# Substitutions in a minibinder against a bacterial thioredoxin domain

The target was a bacterial thioredoxin domain-containing protein.

Target sequence: MAVIVTNDQTFKQLISENEKVVVKYYADWCGACKMFAPKYRRVSDEEQYKDIVFLDVNAEENPDARHAAGVDNLPFLAIFKNGQLIEGSASGKEEYLRKLLEKLQQA

Starting binder, 76 residues: NLSPEELRELLLREIEREIRKLRNAGVLTRRTFANTVNRMQARLMERLPDASEDERDDAAEAHSSAATRVHREYFQ

Folding the sequences together gives this model.
Amino acid sequence: MAVIVTNDQTFKQLISENEKVVVKYYADWCGACKMFAPKYRRVSDEEQYKDIVFLDVNAEENPDARHAAGVDNLPFLAIFKNGQLIEGSASGKEEYLRKLLEKLQQA
Amino acid sequence: NLSPEELRELLLREIEREIRKLRNAGVLTRRTFANTVNRMQARLMERLPDASEDERDDAAEAHSSAATRVHREYFQ
Repeated sequence: MAVIVTNDQTFKQLISENEKVVVKYYADWCGACKMFAPKYRRVSDEEQYKDIVFLDVNAEENPDARHAAGVDNLPFLAIFKNGQLIEGSASGKEEYLRKLLEKLQQA
Repeated sequence: NLSPEELRELLLREIEREIRKLRNAGVLTRRTFANTVNRMQARLMERLPDASEDERDDAAEAHSSAATRVHREYFQ
């Protein structure tokens, strides 16, 4: 699935209307965010994750979405299940993303 | 050489110094902050041509973490 860029106007609706959501937080001045973005997009296209909604949020421009996950550094990844924050941490590592996705699908 | 924490601390001081120059010159904005930090990050990556992917990722994360702290200091 394509990564969905979202903002404070639509963030809560997307989180609440979808069972499994992962969010990547970035800023335009965050080099690690830019290096991680292609990895995030590639993982989002994998068949095994087709039931997960991948969101992208500019943390500088979207304080409500940022505060929903407690973003304290960038890049930041968070997973929401049925509208509830399950886990979030500052990381731009593909292996951490996959760990979060596995947790989100399971268990 | 440098631990991840030592590298982040060094980069923090470098970014703080450059951003303070912009502030003192009256030209610090969200845009000039981003342009300056992005240029500094690019320079950092150029100095790591033989680094592994993990080492480059760690350096980029240290730089982005330092930049986030400086951003919070000046822009809240």

The site on the target comprised the D28–C30 loop, helical residues G31, A32, K34, M35 and K39, the D72–P75 loop, the A90–K93 stretch, and E60 and R66. The binder faced it with helices 2 and 3.

All structures and effects on binding were computational calls from a structure prediction model, and none was measured. Each mutant was built on, and compared with, the reference: the best design up to that point, initially the starting binder.

## Mutant 1: F33->I/R72->I

Binder F33, in helix 2, lay against target W29, and R72, in helix 3, hydrogen-bonded to the backbone of target D72. Swapping in both isoleucines was predicted to leave a far weaker binder, and the reference stayed.

The model could not place this mutant reliably. Isoleucine offers neither a flat ring for tryptophan nor a side-chain hydrogen-bond donor, so either substitution could have been responsible.

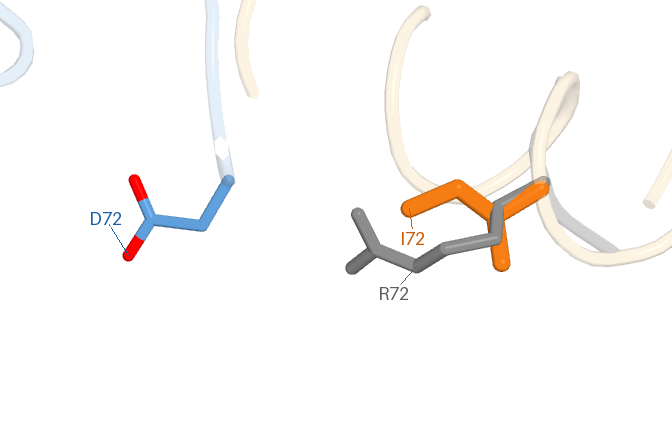
R72->I near target D72, with the old side chain in gray, the new one in orange and target residues in blue. Each close-up shows one of several predicted models, with close polar atoms joined by dashes; the discussion ignores those that don't recur across predictions.

## Mutant 2: R56->Y

Binder R56, in helix 3, only grazed target M35. The model suggested that R56->Y hindered recognition of the target, so it was dropped.

The tyrosine was just as marginal against M35. Elsewhere, binder R30 settled against target E60 and binder E61 gained a salt bridge to target K93. These contacts did not explain the decline.

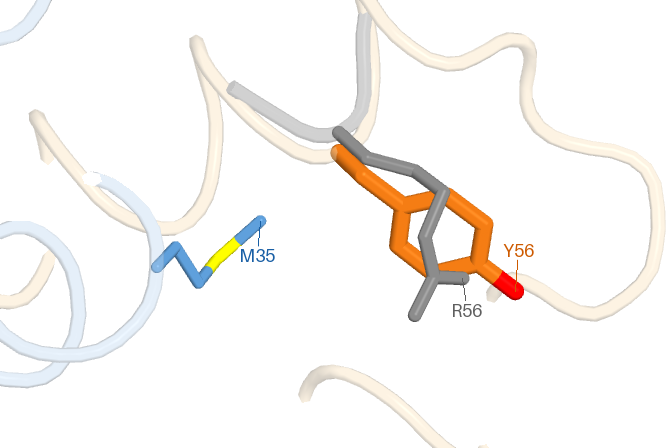
R56->Y beside target M35.

## Mutant 3: M45->K

Binder M45, in helix 2, made slight contact with target M35. The M45->K variant probably bound worse, according to the model, and was not kept.

The lysine found no lasting partner. Although binder R30 packed closer to target E60, binder A60 lost target M35 and binder E61 lost its hydrogen bond to target G92. A charge may have been a poor neighbor for the nonpolar patch around M35.

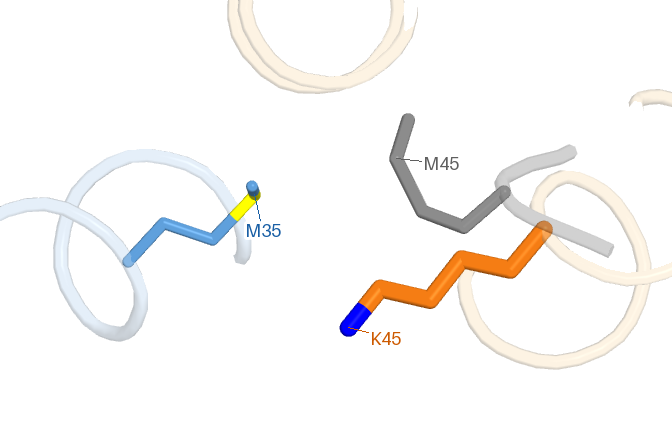
M45->K beside target M35.

## Mutant 4: E53->K/D58->E

In binder helix 3, E53 formed a salt bridge with target K39, and D58 formed one with target K93. The pair of substitutions was annotated as lowering predicted binding, and the reference was unchanged.

Neither new side chain held a consistent contact. Binder D57 also lost its bridge to K39, A60 left target A32, and E61 traded target G92 for a bridge to K93, while R30 gained packing with target E60. Disrupted charge pairing was a likely cause, though this mutant could not apportion it.

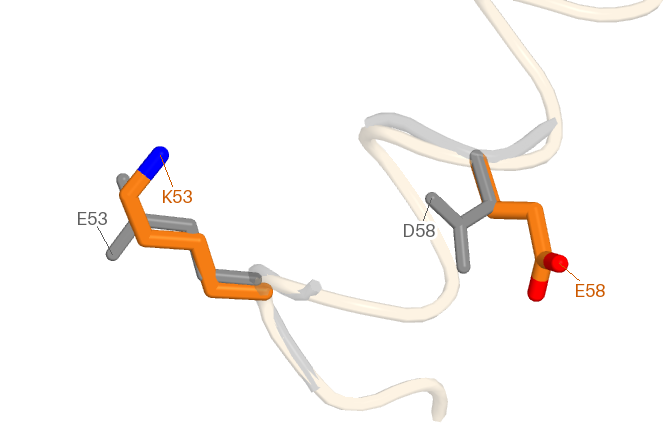
E53->K/D58->E, with the old binder laid onto the new pose and no target residue near enough to draw.

## Mutant 5: Q41->S

Binder Q41, in helix 2, rested on target G31. Per the model, binding after Q41->S moved neither up nor down appreciably, and the reference kept its glutamine.

The shorter serine scarcely reached G31. Binder A60 lost target M35, and binder E61 exchanged its G92 hydrogen bond for a bridge to target K93. The glutamine's packing appeared dispensable.

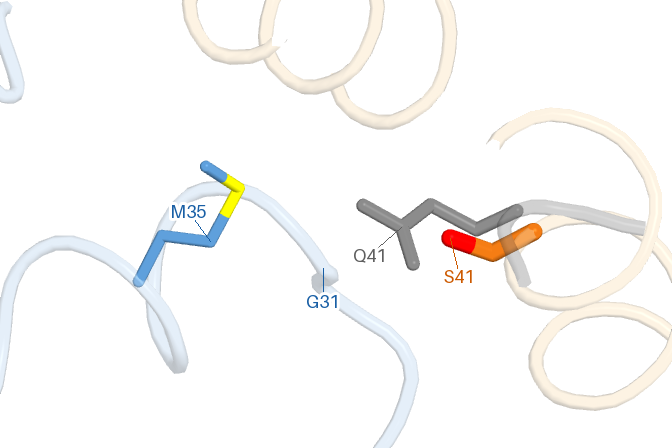
Q41->S with target G31 and M35.

## Mutant 6: E53->K

This substitution reversed the charge of binder E53, the helix 3 partner of target K39, with D58 left alone. E53->K disfavored binding in the prediction and was set aside.

The new lysine sat close to K39, so a salt bridge became a meeting of like charges. That probably explained the loss, and suggested that E53->K had also contributed in mutant 4.

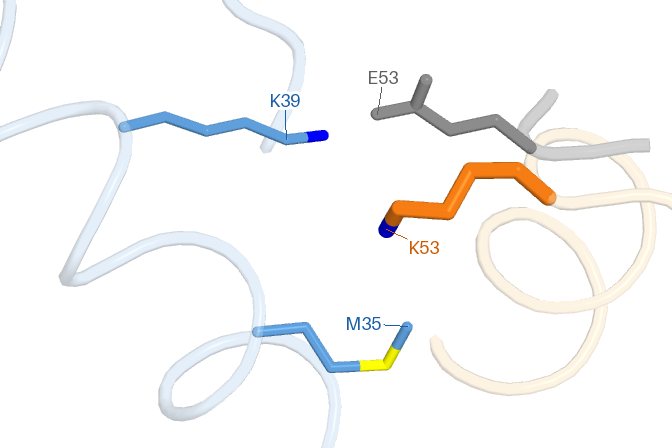
E53->K with target M35 and K39.

## Mutant 7: E61->M

Binder E61, in helix 3, hydrogen-bonded to the backbone of target G92. Swapping in methionine was predicted to give a stronger binder, and this mutant became the reference.

M61 nestled against target L74, P75 and A90. A flexible, nonpolar side chain likely suited this hydrophobic patch better than a carboxylate, which is costly to strip of water. The surrendered hydrogen bond had already come and gone in earlier mutants.

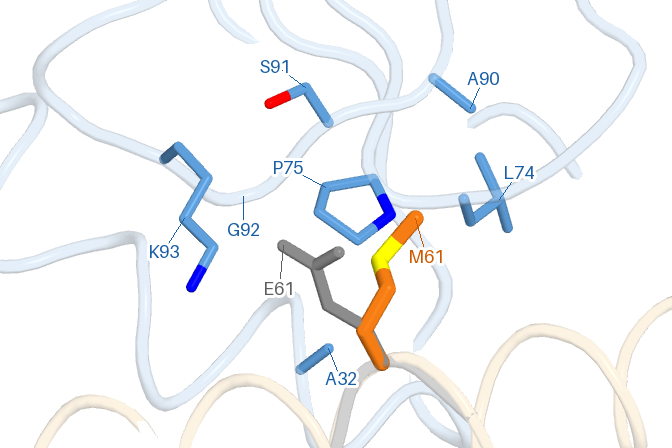
E61->M among target A32, L74, P75 and A90–K93.

## Mutant 8: F33->H/S64->A

Binder F33 leaned on target W29, while S64, in helix 3, hydrogen-bonded to the backbone of target G31 and A32. The model suggested that the pair left recognition about the same, and neither was carried forward.

H33 kept the contact with W29, and A64 lightly brushed target W29, C30, A32, N73 and L74. Binder N38 gained packing with W29, while M61 lost L74. A flat ring at 33 and a small residue at 64 seemed sufficient, even without the serine's hydrogen bonds, although opposing effects could have cancelled.

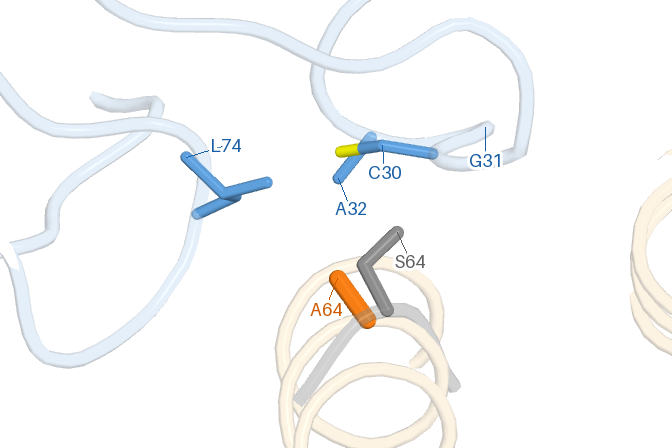
S64->A with target C30, G31, A32 and L74.

## Mutant 9: M61->I

Binder M61 lay against target L74, P75 and A90. The M61->I variant probably bound about equally, by the model's estimate, so methionine stayed.

The isoleucine contacted target G92 and K93 instead. Position 61 apparently accepted more than one sizeable nonpolar side chain, and contact with the L74 patch was not the only way to use it.

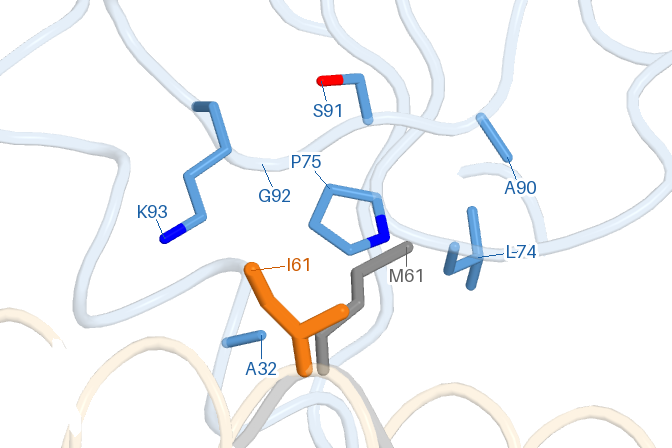
M61->I among target A32, L74, P75 and A90–K93.

## Mutant 10: S64->V

Binder S64 sat close against the target backbone, hydrogen-bonding to G31 and A32. The computed annotation for S64->V was much worse binding, and the reference stood.

The valine pressed against target W29, C30, A32 and L74. Binder N38 gained packing with W29 but lost its hydrogen bond to target K34. Alanine also lacked the hydroxyl and had been tolerated in mutant 8, so branched bulk in a tight space was the likelier problem.

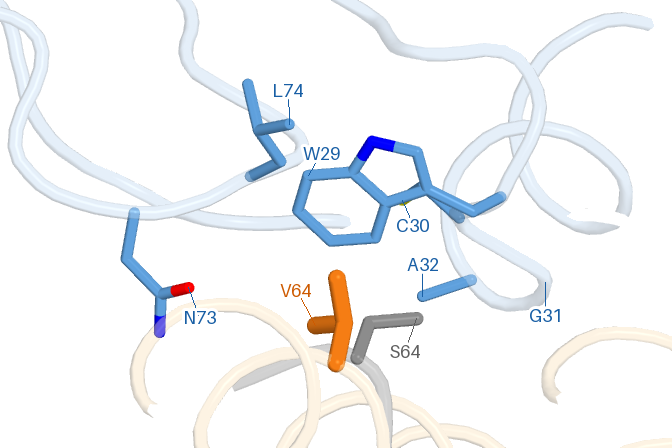
S64->V with target W29–A32, N73 and L74.

## Mutant 11: V37->Y/R72->A

Binder V37, in helix 2, touched target W29, and R72 bonded to the backbone of target D72. Per the model, binding after V37->Y/R72->A moved sharply downward, and both were discarded.

No trustworthy arrangement of the complex emerged. Tyrosine may have crowded W29, and alanine could not supply the arginine's hydrogen bond. Mutant 1 had also lost R72, which cast suspicion on that change, but it was never tested alone.

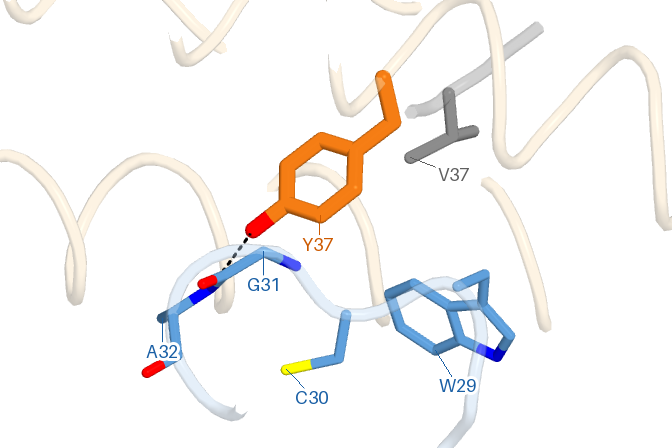
V37->Y with target W29, C30, G31 and A32.

## Mutant 12: N38->Q

Binder N38, in helix 2, hydrogen-bonded to target K34 and to the backbone of target D28. N38->Q strongly disfavored predicted binding and was not retained.

The glutamine kept the D28 bond and lay against W29, but the K34 bond disappeared, and binder V37 lost contact with W29. One extra methylene probably put the amide out of register and disturbed the neighboring packing.

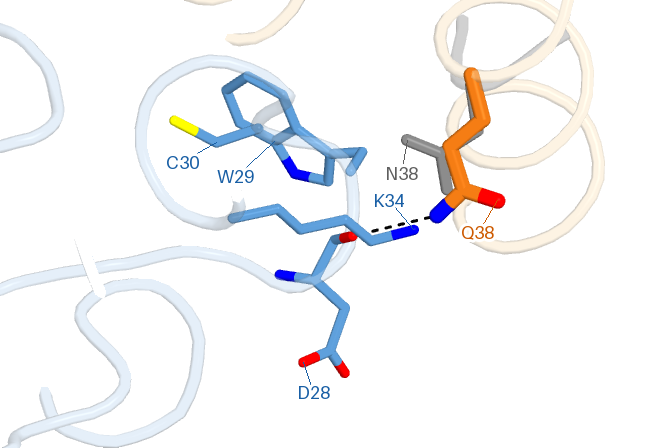
N38->Q with target D28, W29, C30 and K34.

## Mutant 13: A60->R/S65->N

In binder helix 3, A60 fitted against target A32 and M35, and S65 hydrogen-bonded to target N73. Swapping in arginine and asparagine was expected to leave a much weaker binder, so the reference remained.

R60 still contacted A32 and M35, and N65 touched N73 without the hydrogen bond. Binder E53 lost its bridge to target K39, and M61 lost target L74. A long cation in an alanine-sized nonpolar site was a plausible cause, but the substitutions were not separated.

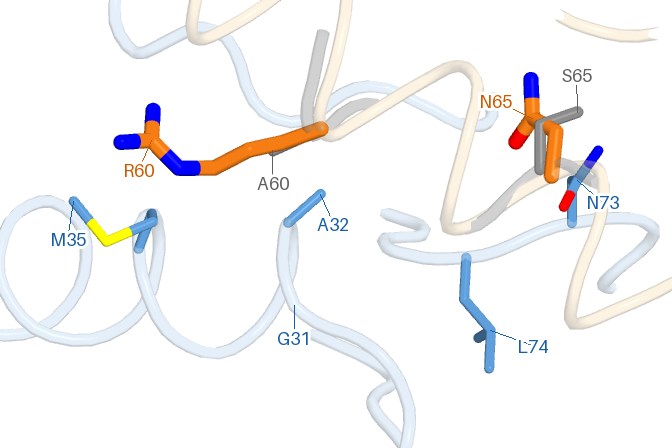
A60->R/S65->N with target G31, A32, M35, N73 and L74.

## Mutant 14: D58->N/M61->V

Binder D58 paired with target K93, and M61 covered target L74, P75 and A90. The model suggested that D58->N/M61->V hindered recognition, and neither was adopted.

The neutral N58 only skimmed K93, and V61 made just a glancing contact with target A32. Valine may have lacked the reach of methionine or isoleucine, but the missing salt bridge could equally have accounted for the decline.

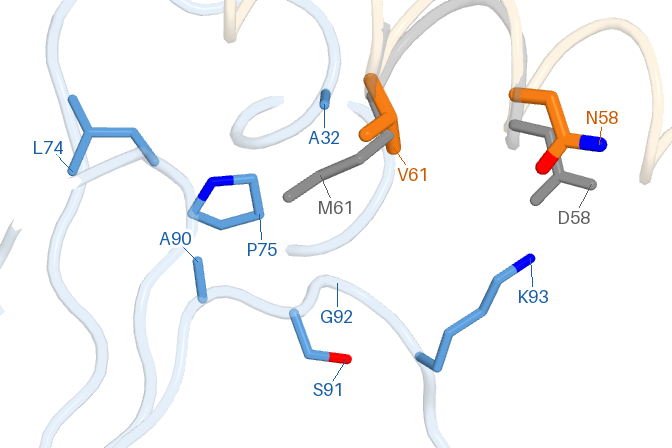
D58->N/M61->V with target A32, L74, P75 and A90–K93.

## Mutant 15: A34->E

Binder A34, in helix 2, sat against target W29. The A34->E variant probably bound worse, going by the prediction, and alanine was kept.

The glutamate contacted W29 and target D28, bringing two negative charges together, and binder V37 lost its contact with W29. Repulsion, perhaps compounded by the added bulk, was the likely reason.

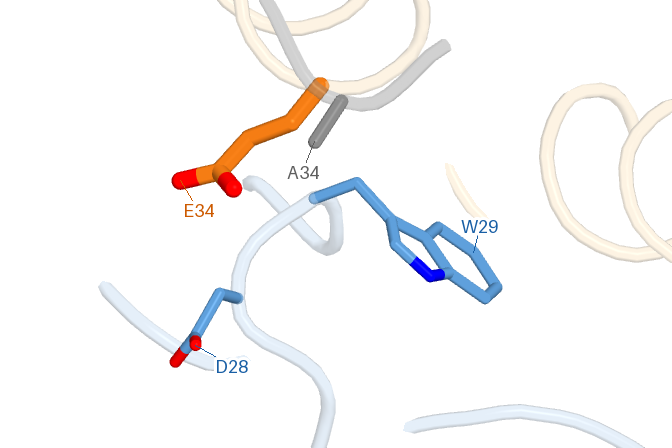
A34->E with target D28 and W29.

## Mutant 16: S65->T/T68->S

In binder helix 3, S65 and T68 each hydrogen-bonded to target N73, and T68 also touched target W29. The computed annotation for S65->T/T68->S was better binding, and this mutant became the reference.

T65 now rested against N73, while S68 contacted W29 and N73 and hydrogen-bonded to the backbone of target L74. Binder R72 gained a hydrogen bond to N73 and R30 gained packing with target E60, though M61 lost L74. Moving a methyl group from position 68 to 65 may have let the helix fit the loop more closely; neither substitution could be credited alone.

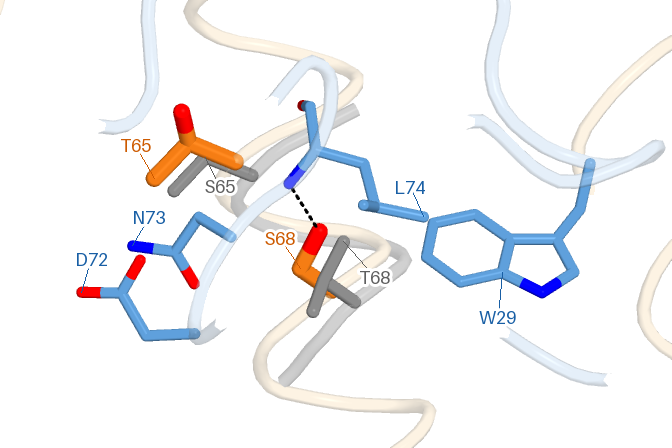
S65->T/T68->S with target W29, D72, N73 and L74.

## The resulting design

The best design overall was mutant 16, carrying E61->M/S65->T/T68->S. It was predicted to bind better than the starting binder, with a confidently modelled interface.

Final sequence: NLSPEELRELLLREIEREIRKLRNAGVLTRRTFANTVNRMQARLMERLPDASEDERDDAAMAHSTAASRVHREYFQ

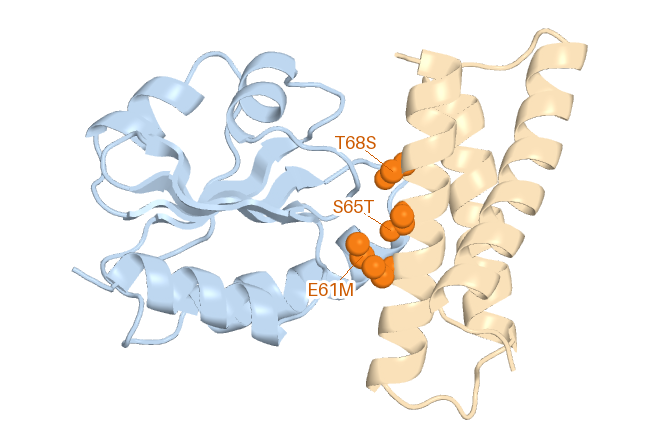
The whole final complex, with the target in pale blue, the binder in pale orange and the side chains that differ from the start as orange spheres.

## What the predictions favored for this target

The interface centered on target W29, surrounded by binder F33, A34, V37, N38, A67, S68 and H71. Here the predictions favored a flat ring at 33, alanine over glutamate at 34, and asparagine over glutamine at 38, where it linked target D28 and K34.

Along binder helix 3, they favored a small residue at 64, serine or possibly alanine, and disfavored valine. Position 61 suited a sizeable nonpolar side chain, with methionine finally lying against target P75, A90 and S91 and isoleucine doing about as well when tested. T65 and S68 were favored as a pair against the target's N73–L74 loop. Keeping V37, A60 and R72 looked prudent, although each was replaced only in double mutants.

Around this core, the favored design paired binder E53 and D57 with target K39, D58 with target K93, and R30 with target E60. It also kept M45 against target M35, as well as R56, whereas Q41 tolerated shortening. The changes to avoid, by these predictions, were like charges facing target K39 or D28, lysine at binder position 45, and added bulk at positions 38 and 64.